# Substitutions in a minibinder designed against a DUF1569 protein

The target is a bacterial DUF1569 domain-containing protein.

Target sequence: MGDLHHLHHAPRPLRLRTFAEVLRELEHLDAARDTFVTPGWDVPHTLDHCARSITHSLHGFPVLKPAMFRATIGPVVFRIYDAMGRMRHDLSQEIPGDPIAPAAQTWEQAVTAMRERIHAFDRWTGPLQPHFAYGRLTKAQYERAHSMHVANHLAMWHYAT

Starting binder sequence: QLFKPLIKFLRSYRRELRREKRRLRRRRARSGEEEEIDAALEIIDEALAEFAGIDDDDDDDDDDDEHEDADEAQEDDREYQRAADEFNASVFGQ

The predicted pose of the binder on its target:
């Protein structure tokens, strides 16, 4: 846990707004695999968490915040983050009812699963499910939400020097 | 009453964004970040007017204070974290 108060550096300035940018960042991650430091969740757990969030936008989140939250508070928060192009780096929060489990995936499996979930989202023409906090989002808004969510986690990662 | 944690969060984030805007202006940054902050501040102000009332939106406290920003920035971060924790707890007792 070292002396972290001397590391007042913000997370790196990672901005992801599209799945194309997410996929490019995954290529950078793969290329620099041996040099990453992940101070919280490791790469397979983080990517599994993000991939499951994408799946939930297609098939439903297991637990939703109350309907009034999703109709009022959540949309306001999303509008603010969407305007900023980034989420606040306040914490790694689990999806309600979908806790982080010990990863059985390899690095390669996690990256492949992420790509597959992104492609499934891109091809999806059916109805989208409400986000557990933000409520109903359009497909364009959901792509930005997922991209910012990935960036929020990956911004905490940095290359070892 | 019901939106009290949201109001605290919005006020804290508004203060943080106003400070960041001042820093960008001092650096003469032209990366589009100021426009993003202005859009977010407009949304925050609209939400505060709706949920907290018009008289809650006092004068801007973004006067020139960059020489002592370290202590004020640290307090702003603690205030934001408290507001975020209250916001999360208000829904599911997290």
């Amino acid at each position: 846990m070292g002396d972290l108060h001397h590391l007042h550096h913000a997370p790196r300035p990672l901005r992801l707004r599209t799945f194309a940018e997410v996929l490019r960042e995954l290529e950078h991650l793969d290329a620099a695999r041996d040099t990453f430091v992940t101070p919280g969740w490791d790469v397979p757990h983080t990517l599994d968490h993000c991939a499951r969030s994408i799946t939930h936008s297609l098939h439903g989140f297991p637990v939703l915040k109350p309907a009034m939250f999703r109709a009022t508070i959540g949309p306001v928060v999303f509008r603010i983050y969407d305007a900023m192009g980034r989420m606040r780096h306040d914490l790694s929060q689990e999806i309600p009812g979908d806790p982080i489990a010990p990863a059985a995936q390899t690095w390669e499996q996690a990256v492949t699963a992420m790509r597959e979930r992104i492609h499934a989202f891109d091809r999806w023409t059916g109805p989208l499910q409400p986000h557990f906090a933000y409520g109903r989002l359009t497909k364009a808004q959901y792509e930005r939400a997922h991209s910012m969510h990935v960036a929020n986690h990956l911004a905490m990662w940095h290359y070892a020097t | 009453q019901l939106f009290k944690p949201l109001i605290k969060f919005l006020r804290s984030y508004r203060r943080e964004l106003r400070r960041e805007k001042r820093r960008l202006r001092r650096r003469r940054a032209r990366s589009g970040e100021e426009e993003e902050i202005d859009a977010a501040l407009e949304i925050i102000d609209e939400a505060l007017a709706e949920f907290a009332g018009i008289d809650d939106d006092d004068d801007d406290d973004d006067d020139d204070d960059e020489h002592e920003d370290a202590d004020e920035a640290q307090e702003d971060d603690r205030e934001y974290q408290r507001a975020a924790d209250e916001f999360n707890a208000s829904v599911f007792g997290q």

All complexes described here are computed models, and every binding outcome is a prediction drawn from them rather than a measurement.

## The chain ends and the target's arginines

The first variant, p.Leu2Ile/p.Glu46Pro/p.Phe92Tyr/p.Gln94Leu, is predicted to bind worse than the starting design, which remains the baseline. In binder helix 2, Glu46 forms a salt bridge with target Arg79; proline loses it and is also poorly suited to a helix. Near the N-terminus, Ile2 gives up the leucine's packing on target Met68 and only grazes Ile73. In the tail, Tyr92 moves from target Lys65 to Gln93, while Leu94 gains contact with target His131 and His149. These tail contacts apparently do not offset the losses.

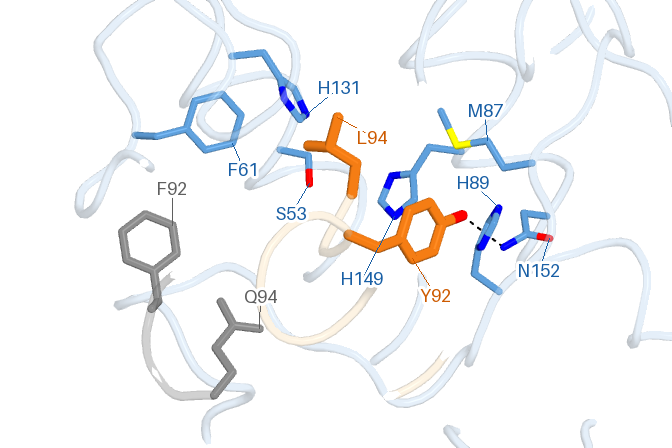
Binder p.Phe92Tyr/p.Gln94Leu near target His131 and His149, with the old binder laid onto the new pose, old side chains in gray, new ones in orange and target residues in blue. Here and below, any dashes link polar atoms that lie close in one sampled model; the discussion ignores those that don't recur across predictions.

For p.Leu6Phe/p.Glu36Arg, predicted binding is improved, and this variant becomes the baseline. In helix 1, Leu6 touches target Ile73, whereas the larger Phe6 also reaches Val76, covering more of a nonpolar helical surface. The helix 2 substitution is less intuitive: Arg36 surrenders the glutamate's salt bridges with target Arg15 and Arg17 and brings a like charge close to Arg15. It nevertheless packs against Arg15 and Met84, and binder Glu33 gains a salt bridge with target Arg86. Either substitution could account for the gain.

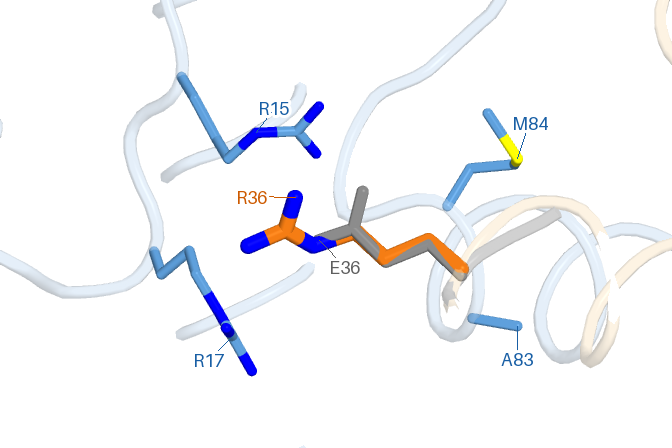
Binder p.Glu36Arg with target Arg15, Arg17, Ala83 and Met84.

The pair p.Glu16Tyr/p.Glu33Leu is predicted to be damaging. Tyr16, in helix 1, still lies against target Arg88 but cannot reproduce the glutamate's salt bridge. Leu33 abandons the bridges to target Arg15 and Arg86, and the binder's Arg36 stops packing on Arg15. New contacts arise with target His89 and the Ala83 backbone, but the removal of acids facing arginines plausibly outweighs them.

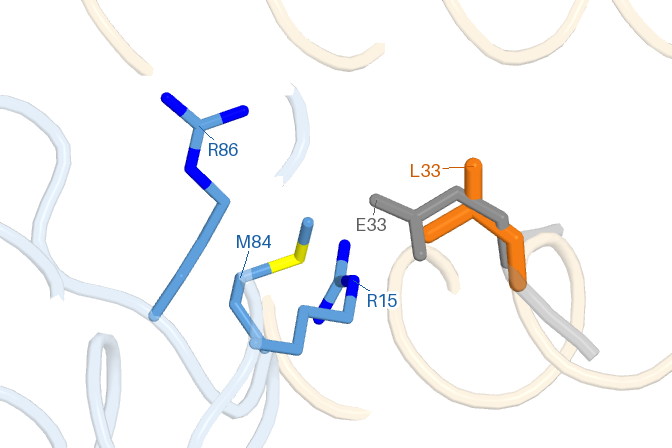
Binder p.Glu33Leu with target Arg15, Met84 and Arg86.

## Helix 3 and the surroundings of target Met84

The variant p.Phe51Tyr/p.Asp63Gly/p.Ala84His/p.Phe87His is predicted to be advantageous, and all its substitutions are carried into the new baseline. Their own contacts do little to explain this. Tyr51 in helix 2 only brushes target Thr72, loop residue Gly63 and helix 3 residue His84 make no lasting contact, and His87 loses the phenylalanine's packing on target Phe69 and Ile73. The pose shifts, however, adding contact between binder Phe3 and target Thr72 and a hydrogen bond from binder Ser12 to target Arg88. The benefit may therefore come indirectly, through better seating of helix 1.

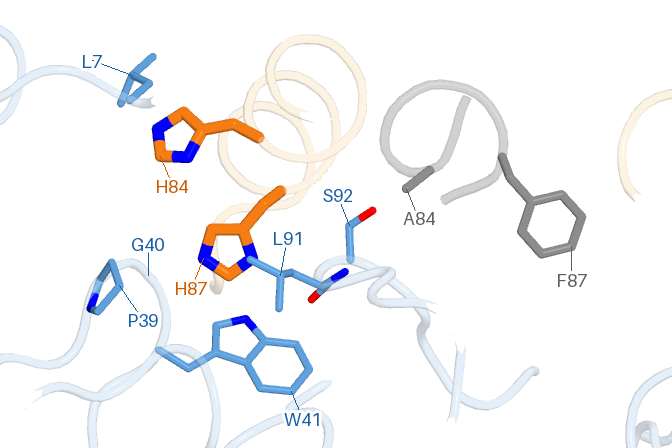
Binder p.Ala84His/p.Phe87His with target Pro39, Trp41 and Leu91, the old binder laid onto the new pose.

Predicted binding is reduced for p.Glu16Gln/p.Glu33Asn/p.Ala40Val/p.Glu86His. The neutral amides at binder positions 16 and 33 lose the salt bridges to target Arg88, Arg15 and Arg86, while position 86 stays off the interface. Val40 extends the alanine's contact with target Met84 to Ile80 and Ala83, but the pose moves, and binder Leu2, Phe9 and Ser12 lose their contacts with target Met68, Tyr81 and Arg88, respectively. Both the missing charges and the extra bulk at position 40 may contribute.

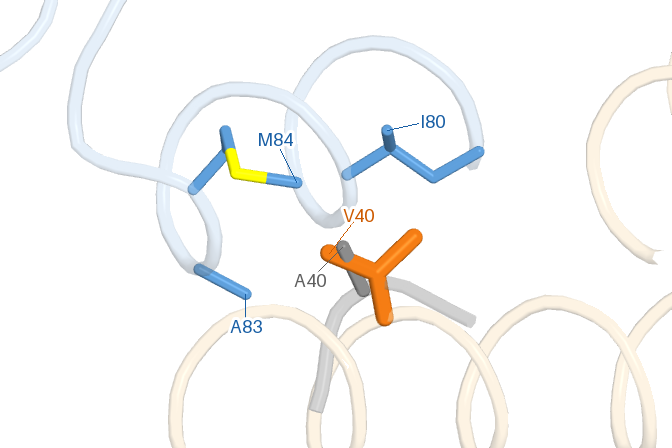
Binder p.Ala40Val with target Ile80, Ala83 and Met84.

The combination p.Arg36Gln/p.Phe92Tyr is predicted to be tolerated, with no clear gain, so the baseline stands. Gln36 retains the packing on target Met84 and replaces the like-charge encounter with Arg15 by a hydrogen bond. Tyr92 settles against target Phe69, Val77 and Tyr81, where Phe92 has no stable partner in this baseline. As the pose shifts, the tail gains further contacts, but binder Glu33 loses its bridge to target Arg86. A positive charge at position 36 thus seems dispensable.

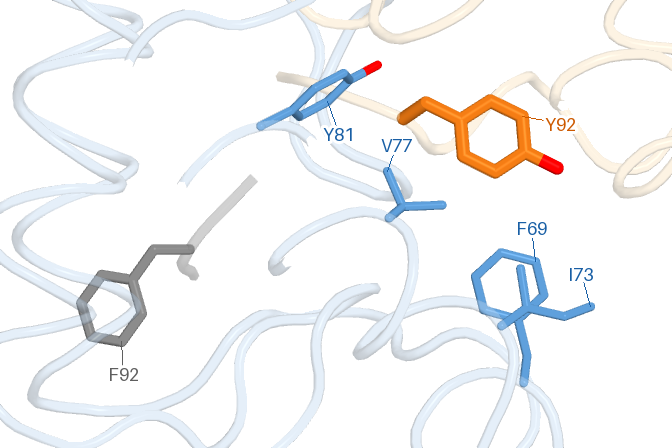
Binder p.Phe92Tyr with target Phe69, Val77 and Tyr81, the old binder laid onto the new pose.

The variant p.Arg36Tyr/p.Ala40Val/p.Ile44Gln/p.His87Gln is predicted to bind far worse. Its placement on the target is too uncertain for new contacts to be read. In the baseline, binder Arg36 and Ala40 rest on target Met84, Ile44 rests on Ile80, and His87 has no regular partner. Adding bulk beside Met84 while placing a polar amide against Ile80 may disrupt this face of helix 2.

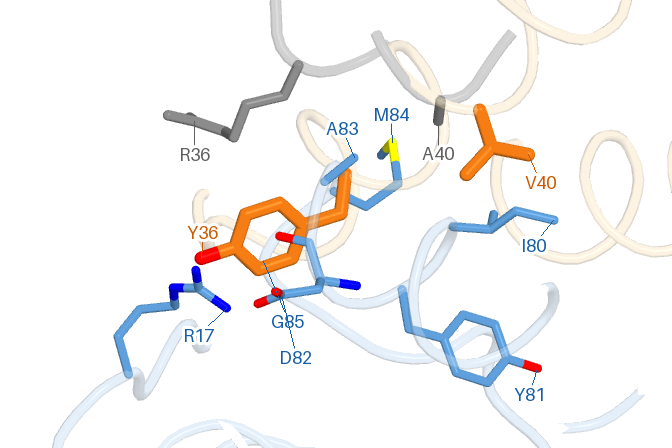
Binder p.Arg36Tyr/p.Ala40Val with target Ile80, Ala83 and Met84, the variant laid onto the earlier design's pose.

With p.Glu33Pro/p.Ser90Thr, predicted binding is essentially unchanged, and the baseline is kept. Pro33 forfeits the salt bridges to target Arg15 and Arg86, and position 90 remains out of contact. In the shifted pose, binder Arg36 gains a hydrogen bond to the backbone of target Met84, which may compensate. Glu33 therefore appears replaceable, making Glu16 the likelier source of the earlier penalties when both were substituted.

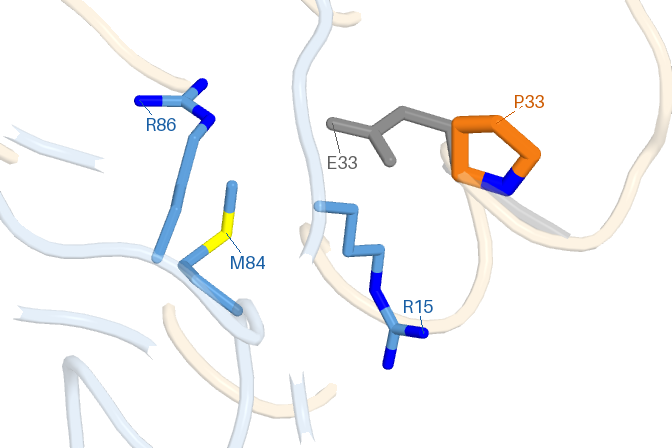
Binder p.Glu33Pro with target Arg15, Met84 and Arg86.

## Helix 1 and the neighbouring positions

The substitutions p.Phe3Leu/p.Glu16Ile/p.Glu46Ala/p.Ser90Ala are together predicted to be harmful. Binder Phe3 spans target Met68, Thr72 and Ile73, and the smaller leucine holds none of them. Ile16 touches target Arg88 without pairing with its charge, Ala46 loses the bridge to Arg79, and Ala90 stays away from the target. The pose shifts so that binder Asp77 and Tyr80 make new polar contacts with target Arg88, although Ser12 loses its own. The rearrangement seems insufficient to replace the aromatic packing and the original salt bridges.

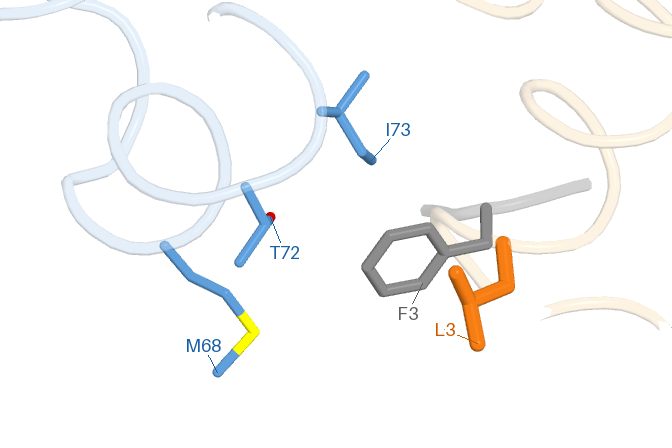
Binder p.Phe3Leu with target Met68, Thr72 and Ile73.

Predicted binding is sharply reduced by p.Phe6Met/p.Glu16Trp/p.Arg36Met/p.Ser90Ala. In this baseline, Phe6 covers target Ile73, Val76 and Val77, whereas methionine keeps only Ile73. Trp16 exchanges the salt bridge with target Arg88 for packing, Met36 retains Met84 but leaves Arg15, and Ala90 again touches nothing consistently. The pose moves, and binder Phe3, Phe9 and Ser12 lose contact with target Thr72, Tyr81 and Arg88, respectively. This suggests a loosening along much of helix 1.

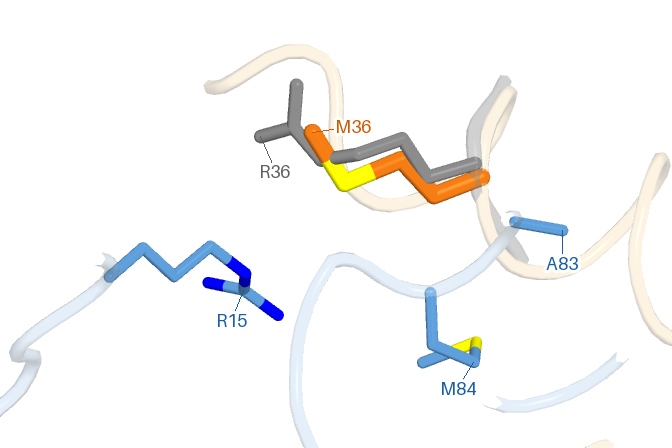
Binder p.Arg36Met with target Arg15, Ala83 and Met84.

The pair p.Ile37Leu/p.Ala83Lys is predicted to be harmless but does not displace the baseline. Leu37 packs on target Met84 as the isoleucine does, consistent with a flexible methionine accommodating either shape. Binder position 83, in helix 3, makes no persistent contact as alanine or lysine.

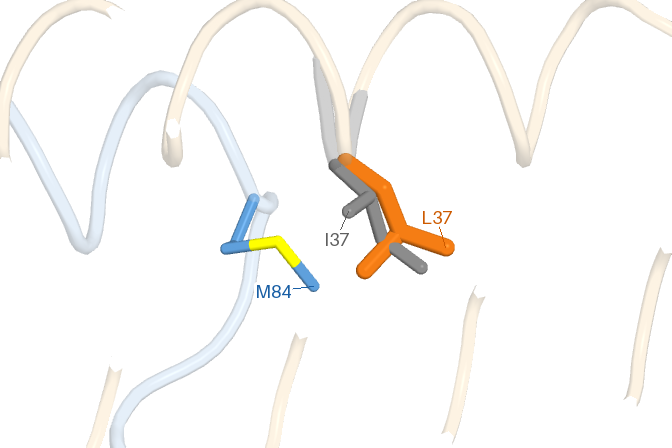
Binder p.Ile37Leu with target Met84.

Predicted binding stays about level with p.Ala39Ser/p.Phe92Leu, and neither substitution is retained. Position 39 in helix 2 only skims target Ala83 with either side chain. Leu92 finds target Val77 and Tyr134, but, as with tyrosine at this position, added tail contact brings no evident benefit.

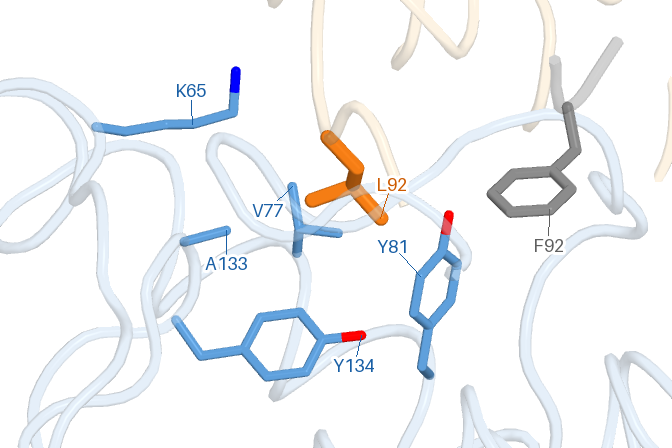
Binder p.Phe92Leu with target Val77 and Tyr134, the old binder laid onto the new pose.

## Helix 2 and the surface around target Ile80

The variant p.Phe6Ile/p.Leu17Ser/p.Ile43Val/p.Ala47Phe is predicted to be severely damaging. Like methionine, Ile6 reaches target Ile73 but not Val76 or Val77, and the small, polar Ser17 nearly loses the leucine's contact with Met84. In helix 2, Val43 preserves packing on target Arg79 and Ile80, while Phe47 engages Val76 more fully than alanine. The shifted pose adds contacts elsewhere but breaks the hydrogen bond between binder Ser12 and target Arg88. Thinner nonpolar packing by helix 1 is a plausible cause, though crowding by Phe47 cannot be excluded.

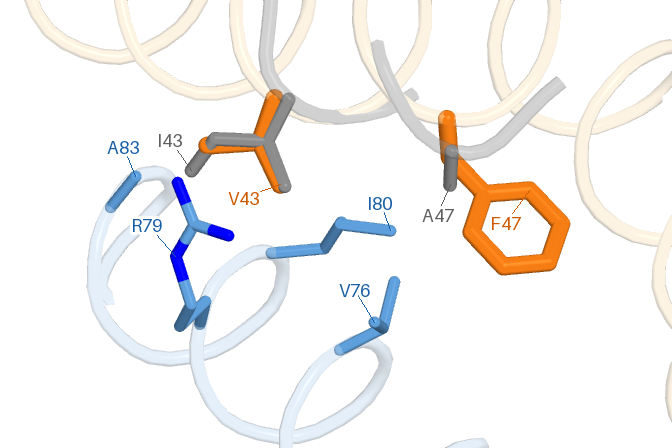
Binder p.Ile43Val/p.Ala47Phe with target Val76, Arg79 and Ile80.

A large predicted loss of binding accompanies p.Ser12Tyr/p.Ala39Asn/p.Ile44Asp/p.Phe92Ala. The model gives no reliable arrangement, so any explanation rests on the baseline. There, binder Ala39 and Phe92 contribute little contact, whereas Ser12 hydrogen-bonds to target Arg88 and Ile44 packs on Ile80. Tyrosine may be too large for the serine's place, and aspartate would put a charge against a hydrocarbon side chain, echoing the earlier variant with Gln44.

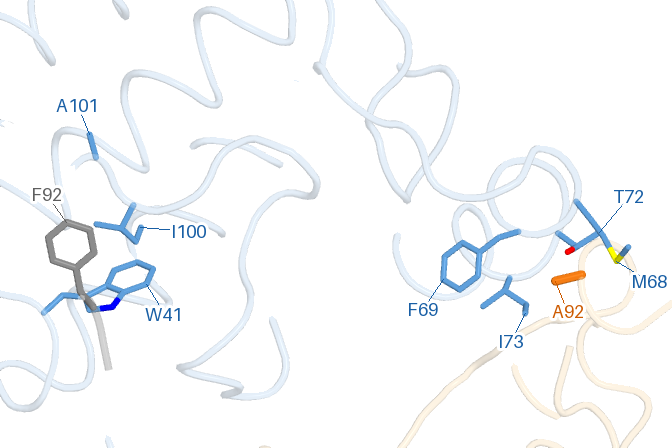
Binder p.Phe92Ala with target Trp41, Phe69 and Ile73, the variant laid onto the earlier design's pose.

The double substitution p.Leu10Pro/p.Ile43Pro is predicted to bind worse. The binder adopts a different pose, in which Pro10 meets target Met68 instead of lying at the edge of Ile80, and Pro43 keeps Arg79 but loses Ile80. Proline lacks the backbone hydrogen needed for regular helical bonding, so distortion of helices 1 and 2 is a reasonable explanation.

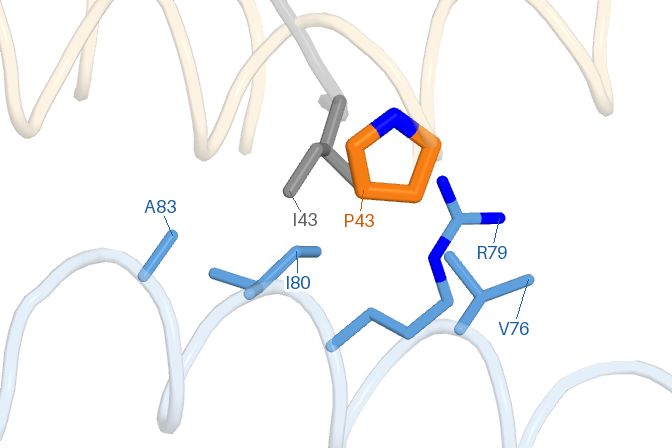
Binder p.Ile43Pro with target Arg79 and Ile80.

The variant p.Ile44Ala/p.Gln81Gly is predicted to be tolerated, without improving on the baseline. The pose shifts and Ala44 retains only a slight contact with target Ile80, while binder position 81 has no stable contact before or after. Set beside the glutamine and aspartate variants, this suggests that position 44 can lose bulk more readily than it can become polar.

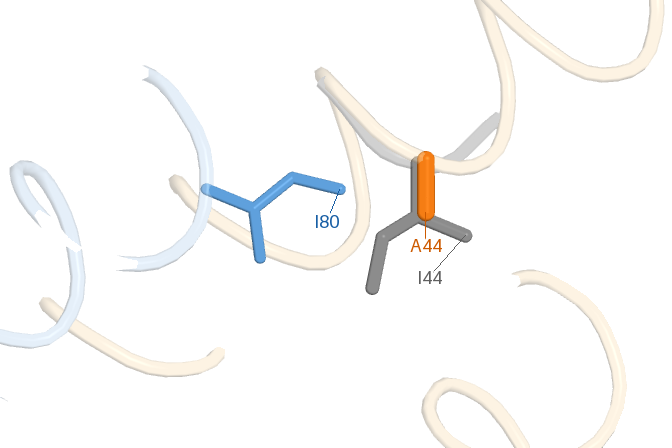
Binder p.Ile44Ala with target Ile80.

## The interface as a whole

The best design overall carries p.Leu6Phe/p.Glu36Arg/p.Phe51Tyr/p.Asp63Gly/p.Ala84His/p.Phe87His. It is predicted to bind better than the starting design, and its interface is modelled with confidence.

Final binder sequence: QLFKPFIKFLRSYRRELRREKRRLRRRRARSGEEERIDAALEIIDEALAEYAGIDDDDDDDDGDDEHEDADEAQEDDREYQRAHDEHNASVFGQ

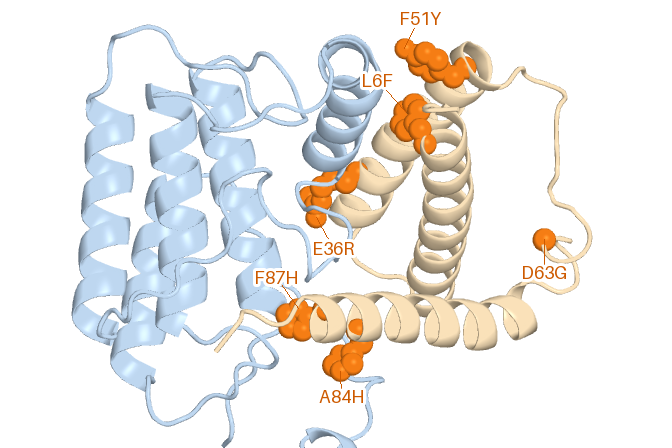
The whole final complex, with the target in pale blue, the binder in pale orange and side chains that differ from the start as orange spheres.

The predictions favor a binder whose first two helices cover the target's largely nonpolar surface from Met68 to Met84. Since every variant combines substitutions, preferences at single positions remain inferences. Helix 1 appears best served by aromatic side chains: Phe3 on target Met68, Thr72 and Ile73, Phe6 on Ile73, Val76 and Val77, and Phe9 and Tyr13 around Tyr81. Binder Leu17, a small Ala40 and either isoleucine or leucine at 37 surround target Met84. Ile43 and a nonpolar residue at 44 suit target Ile80.

At the edges, the models favor binder Glu16 and Ser12 opposite target Arg88, and Glu46 opposite target Arg79. Every variant that replaces one of these is predicted to bind worse. Binder Glu33 seems less critical, position 36 accepts arginine or glutamine, and extra tail contacts offer no clear predicted advantage. The changes to avoid are aliphatic replacements for Phe3 or Phe6, loss of the acids at 16 and 46, added bulk at 40, polar or charged side chains at 44, and prolines within the contacting stretches of the helices.